Designing a nanobody against riboflavin synthase

The target is riboflavin synthase from Actinomycetes, with the sequence: MQGHIDGTATLLTVTPGGAWRVLRFSLPPEAAPLVTDKGSIAVDGVSLTVSAISPAEAPEQWFEVSLIPETLAATTLGGRAIGDRVNIETDILARHVERMLALRGVAEARA

The starting nanobody, numbered sequentially along its chain, is: DVQLQASGGGSVQAGGSLRLSCVASQNLTSFIMLGWYRQVPGSQRERVALINSFEIDYAGSVEGRFTISRDNAKNSIYLQMNNLKPEDSAVYYCRAINYRDYWGQGTQVTVSS

Predicted complex (target, then binder):
């Protein structure tokens, strides 16, 4: 990630699991096409792997990350509560692909 | 823009009950999260109860005593507050989130011993 802010997400659920914690965040419309399961996303500057993502047709878009104890202890993410807003940054390669598709298929993307 | 109108505050003795209401100017289904926060002077607003599509979340200090609910037909959310304690005294704010963050004007709750 290049430190750009691509949107704001809201922490929707926190699921504790053993030593790990699963956080589900809202996915704003401008970022939704740029985030994929097992892809990379930065949350408040922390680079994370997407562990689950909403189906493309879901009316409410969301993503999940699984946080190991080291990340919970070393970052501000361990102290986040439901309702907190965070900044997100999408993968630069995903943005390049979106740009390429937009230029090639303008009519198809707008249909 | 979105307007949130909170009401239902007032004065009550410890052990009493109040019901707060918050009416939104648009359909509640347009929001990803709705809920209540409270604030005493000199402190930050603290989460009381939140509701979204996946779960309802309560602060530990109010769990079992407070109940959040919604009525989509009336564009309203409610906070039923039972067994009130003096430490529950605060200004209560409703909050609605889509991709922007909206707050109501607040309603004062005062619980006397």
């Amino acid at each position: 990630m290049q430190g750009h802010i691509d949107g704001t997400a809201t922490l929707l659920t926190v699921t504790p699991g053993g030593a790990w914690r699963v956080l589900r965040f809202s996915l704003p419309p401008e970022a939704a096409p740029l985030v994929t399961d097992k892809g990379s996303i930065a949350v408040d500057g922390v680079s994370l792997t997407v562990s689950a993502i909403s189906p493309a047709e879901a009316p409410e878009q969301w993503f999940e990350v699984s946080l190991i104890p080291e990340t919970l202890a070393a970052t501000t993410l361990g102290g986040r509560a439901i309702g907190d807003r965070v900044n997100i940054e999408t993968d630069i390669l995903a943005r390049h692909v979106e740009r390429m598709l937009a230029l090639r298929g303008v009519a198809e993307a707008r249909a | 823009d979105v307007q949130l109108q909170a009401s239902g505050g007032g004065s009550v003795q410890a052990g009493g009950s109040l019901r707060l209401s918050c009416v939104a100017s648009q359909n509640l289904t347009s929001f990803i999260m709705l809920g209540w926060y409270r604030q005493v002077p000199g402190s930050q607003r603290e989460r009381v109860a939140l509701i979204n599509s996946f779960e309802i979340d309560y602060a530990g200090s109010v769990e079992g005593r407070f109940t959040i609910s919604r009525d989509n037909a009336k564009n309203s959310i409610y906070l039923q507050m039972n067994n009130l304690k003096p430490e529950d005294s605060a200004v209560y704010y409703c909050r609605a989130i889509n991709y922007r963050d909206y707050w109501g004007q607040g309603t004062q709750v005062t619980v006397s011993s």

All structures here are computer models, and all effects on binding are predicted from them rather than measured.

Computationally, the binder carrying L50->G, Y99->F and R100->L compares unfavorably with the starting design, which remains the reference. In CDR2, L50 lies against target I82, a contact that glycine has no side chain to maintain. In CDR3, F99 keeps the backbone hydrogen bond to target R85 but loses the tyrosine's packing on target P28 and P29. Position 100 only grazes R85 either way, and binder M33 loses target T10. Reduced packing probably explains the decline.

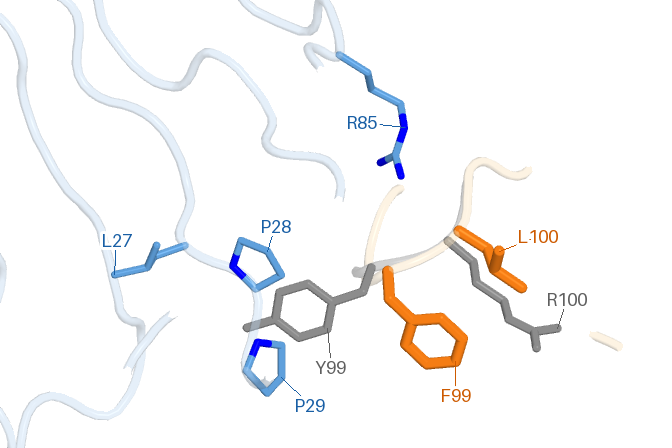
Y99->F and R100->L near target P28, P29 and R85, with old side chains gray, new ones orange and target residues blue. In every panel, a dashed line is a polar contact in that particular model; a bond that most other predictions lack is treated as absent in the text.

Carrying N52->Y, R95->Y and Y99->R, the modelled complex appears far less stable than the reference. No reliable binding arrangement emerges, so only the old contacts offer clues. Binder N52 and R95 hydrogen-bond to the target backbone at L12 and G83, bonds that tyrosines may be poorly shaped to reproduce. An arginine at 99 could also repel target R85.

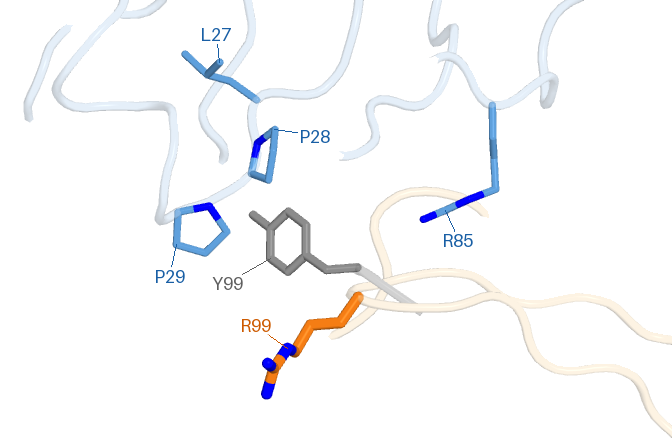
Y99->R, overlaid on the earlier pose, near target P28, P29 and R85.

Once M33->L, I97->T and Y99->V are in the sequence, predicted affinity is higher, and this variant becomes the reference. In CDR1, M33 packs on target T10, L12, I82 and G83, whereas leucine touches them more lightly. T97, like the isoleucine, makes only glancing contact. V99 keeps target P29 and the backbone bond to R85, so an aromatic ring is unnecessary there. Elsewhere, binder N52 gains packing on target L12, and D101 forms a salt bridge with target R85, although binder R95 also comes near that positive charge. These indirect gains may explain the improvement, which cannot be assigned to one edit.

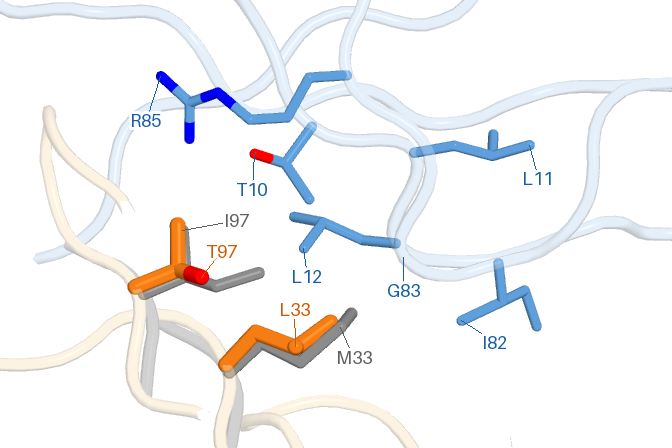
M33->L and I97->T near target T10, L12, I82, G83 and R85.

Swapping in L50->N and E55->L is expected to make a stronger binder, and both edits enter the reference. N50 exchanges packing on target I82 for a hydrogen bond to its backbone. L55 keeps the glutamate's contact with target T13 and also reaches I82. Binder R47, in the framework, gains target A81, while N52 loses its extra packing on L12. The pair plausibly serves both parts of I82, with an amide for its polar backbone and a leucine for its hydrophobic side chain.

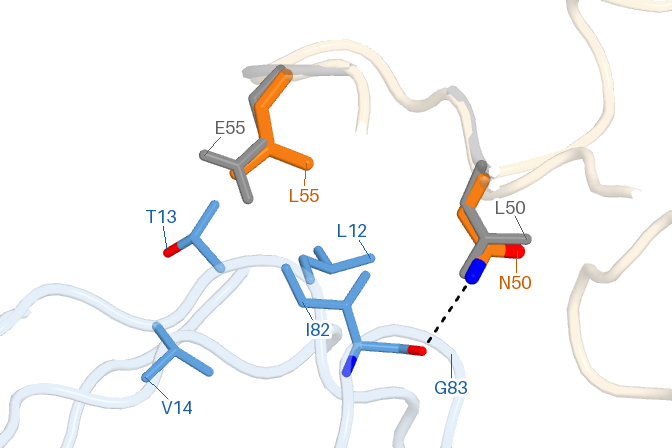
E55->L and L50->N near target T13 and I82.

In the I32->D, S53->T and F54->I variant, the computed association is much weaker than in the reference. Binder I32 only brushes the target, but aspartate places a negative charge near target E60, and T53 loses the serine's hydrogen bond to that same glutamate. F54 spans target L12, T13, R24 and W62, whereas isoleucine reaches only T13 and R24. New packing by binder L33 and T97 apparently cannot compensate.

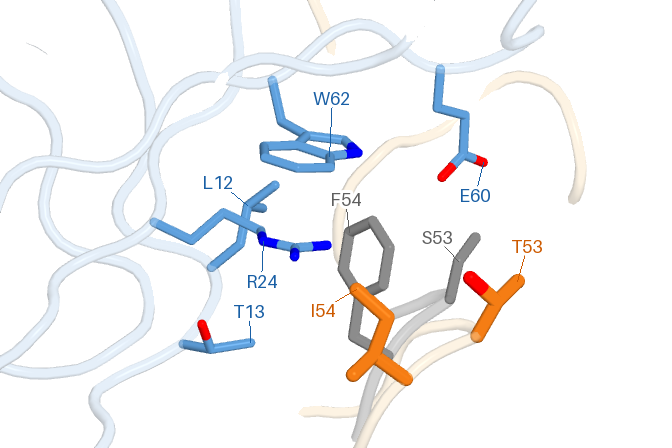
F54->I and S53->T near target L12, T13, R24, E60 and W62.

With F54->A, L55->Y and R95->P, the binder is predicted to grip the target far worse, and no credible pose is found. Alanine removes the ring covering the patch around target W62, and tyrosine may crowd the leucine's place between target T13 and I82. Proline cannot supply the arginine's bond to target G83 and may distort the base of CDR3.

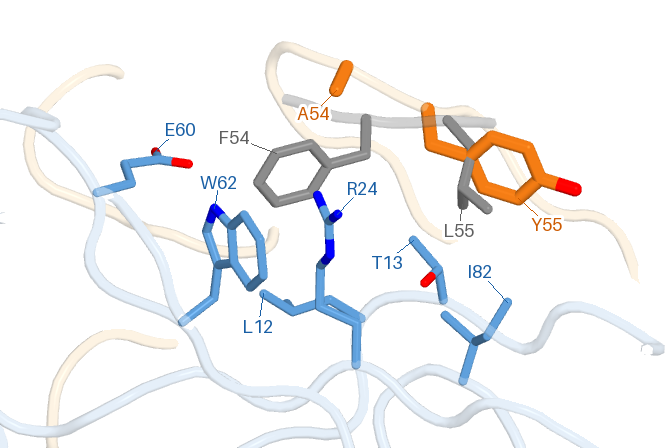
F54->A and L55->Y, overlaid on the earlier pose, near target T13, W62 and I82.

Computationally, the binder carrying S53->V, L55->N and D101->L compares very poorly with the reference, and its placement is uncertain. Each edit plausibly mismatches a partner. Valine has no hydroxyl for target E60, asparagine offers a polar group to hydrophobic target I82, and leucine cannot form the salt bridge with target R85.

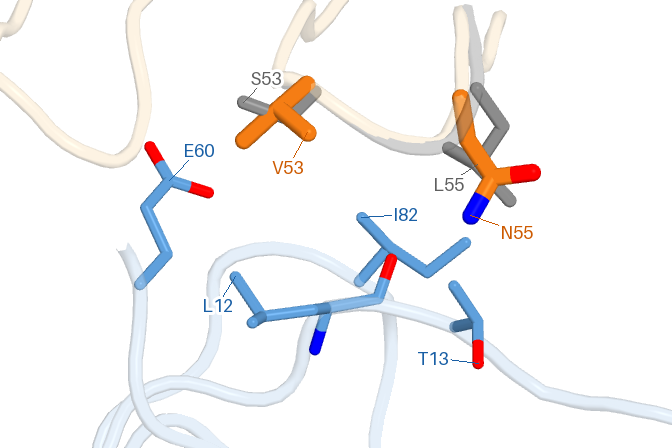
L55->N and S53->V, overlaid on the earlier pose, near target T13, E60 and I82.

Carrying L33->D and F54->Y, the complex appears much less stable in the prediction, with no dependable pose. Binder L33 rests on target G83, where a charge could be costly to bury. Tyrosine preserves the ring at 54 but adds a hydroxyl that may not fit among target L12, T13, R24 and W62.

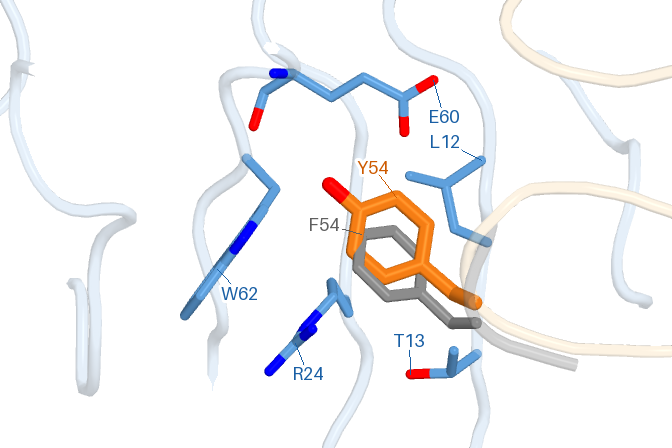
F54->Y, overlaid on the earlier pose, near target L12, T13, R24 and W62.

Once F54->Y and D57->K are in the sequence, expected affinity is far lower, again without a trustworthy pose. Binder D57 lies against target I82, and lysine changes both its length and its charge. The recurrence of Y54 casts suspicion on the hydroxyl, but its companion edit could be responsible each time.

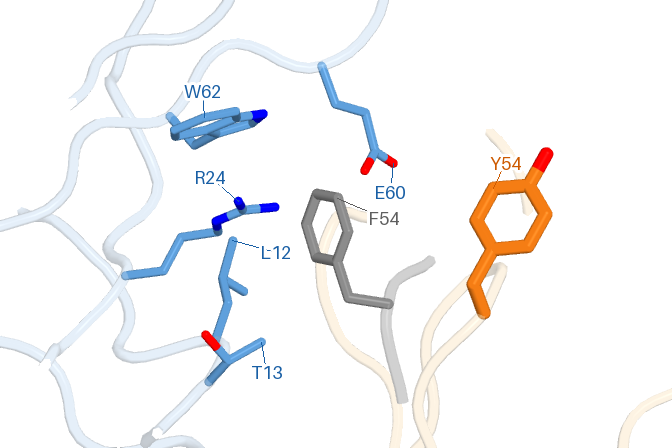
F54->Y, overlaid on the earlier pose, beside target L12, T13, R24 and W62.

Swapping in L33->S and F54->N is predicted to leave a much weaker binder, which the model cannot place with confidence. Both edits substitute smaller polar groups for hydrophobic ones, probably sacrificing packing on target G83 and on the patch around target L12 and W62.

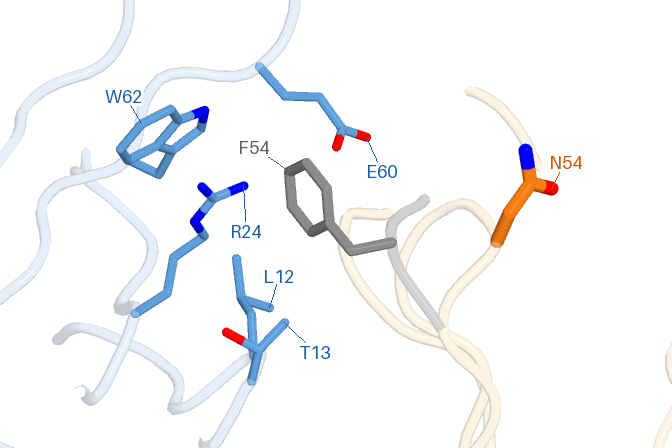
F54->N, overlaid on the earlier pose, near target L12, T13, R24 and W62.

In the N52->D, R95->K and T97->S variant, modelled binding is far weaker, and no convincing arrangement appears. The edits look conservative, but aspartate lacks the amide hydrogens that N52 may donate to the backbone of target L12. Lysine keeps the charge of R95 without the guanidinium group that probably binds target G83. Binder T97 has little direct contact to lose.

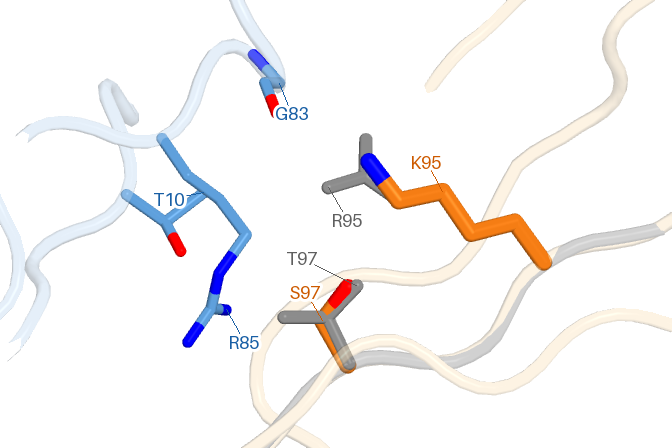
R95->K and T97->S, overlaid on the earlier pose, near target T10, G83 and R85.

With F31->N and L55->A, the binder's computed grip is much worse. F31 has no consistent target contact, while N31 reaches target E60, as does binder T29, and L33 gains target I82. However, A55 loses both target T13 and I82, binder S53 loses its bond to E60, and F54 leaves target L12. The new CDR1 contacts seem a poor exchange for this loosening of CDR2.

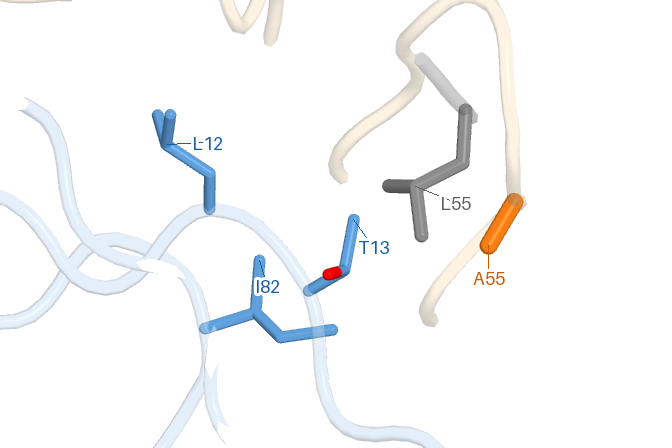
L55->A near target L12, T13 and I82.

Computationally, the binder carrying N52->V and T97->S falls far below the reference, with no reliable pose. Valine's side chain cannot hydrogen-bond to the backbone of target L12. Because binder T97 only skims target T10 and R85, position 52 is the likelier cause, although S97 is never tested alone.

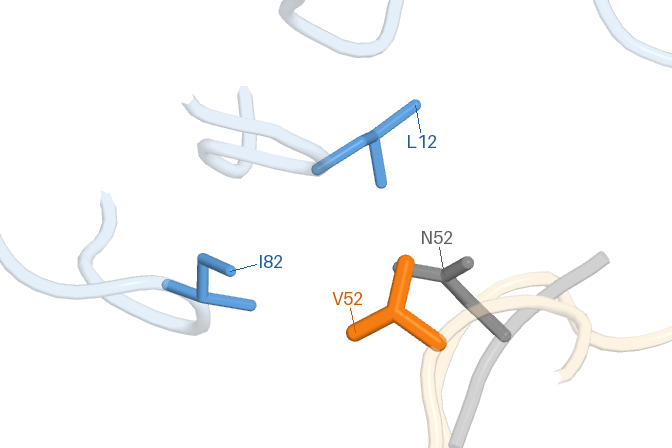
N52->V near target L12 and I82.

Carrying L33->D and N50->D, the predicted complex appears far less stable and adopts no well-defined arrangement. The edits would put two negative charges beside target I82 and G83, neither of which offers a countercharge. D50 may also be unable to reproduce the asparagine's bond to the I82 backbone.

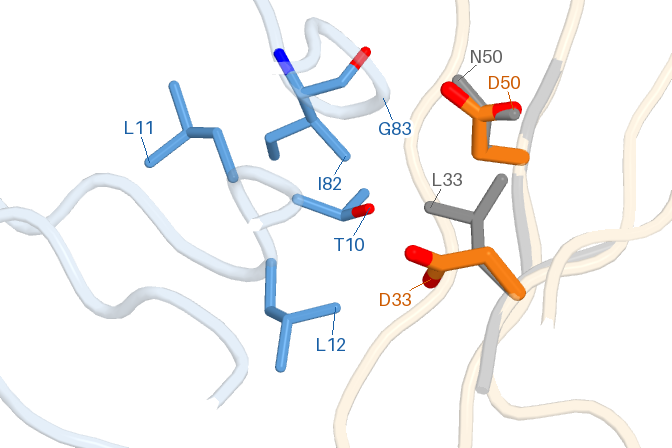
L33->D and N50->D, overlaid on the earlier pose, near target L12, I82 and G83.

Once S53->R, D57->V and T97->Q are in the sequence, computed affinity is much lower and the pose unresolved. Arginine might be expected to attract target E60, but it may be too long for the serine's place. V57 alters the contact with target I82, and Q97 adds bulk near target T10 and R85. The old contacts do not identify which edit matters.

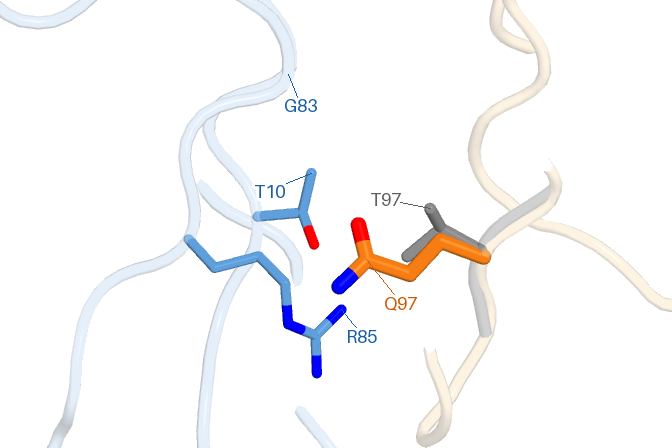
T97->Q, overlaid on the earlier pose, near target T10, G83 and R85.

Swapping in I32->N and F54->L is expected to give a far weaker binder. N32 packs on target L12, but L54 retains only target T13, giving up L12, R24 and W62. Binder S53 also loses target E60, while L33 and T97 gain some packing. As with isoleucine, hydrophobicity alone seems insufficient to replace the flat ring at 54.

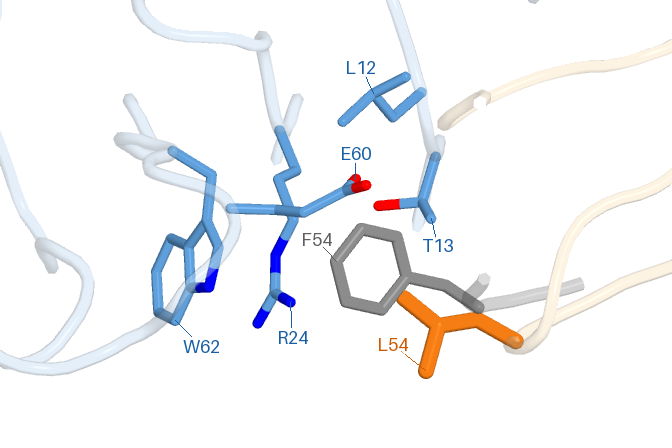
F54->L near target L12, T13, R24, E60 and W62.

The best design carries M33->L, L50->N, E55->L, I97->T and Y99->V. It is predicted to bind better than the start, with moderate confidence in its interface, and its sequence is: DVQLQASGGGSVQAGGSLRLSCVASQNLTSFILLGWYRQVPGSQRERVANINSFLIDYAGSVEGRFTISRDNAKNSIYLQMNNLKPEDSAVYYCRATNVRDYWGQGTQVTVSS

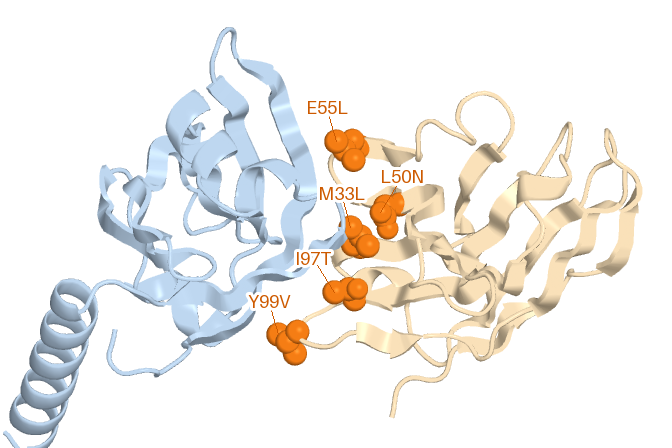
The final complex, with the target pale blue, the binder pale orange and side chains differing from the start as orange spheres.

For this target, the predictions favor an interface centered on the binder's CDR2: phenylalanine at 54 across target L12, T13, R24 and W62, leucine at 55 between target T13 and I82, and D57 alongside I82. Around this packing, they favor asparagines at 50 and 52 for the target backbone at I82 and L12, and a small hydroxyl at 53 for target E60. In the other loops, binder L33 packs on target G83 and R95 bonds to its backbone, while target R85 receives backbone bonds from binder N98 and V99 and a salt bridge from D101. The predictions disfavor replacing F54, shrinking L55, removing these hydrogen-bonding groups, and placing acids near target E60 or at binder positions 33, 50 and 52. Since every variant combines edits, each single-position preference remains an inference.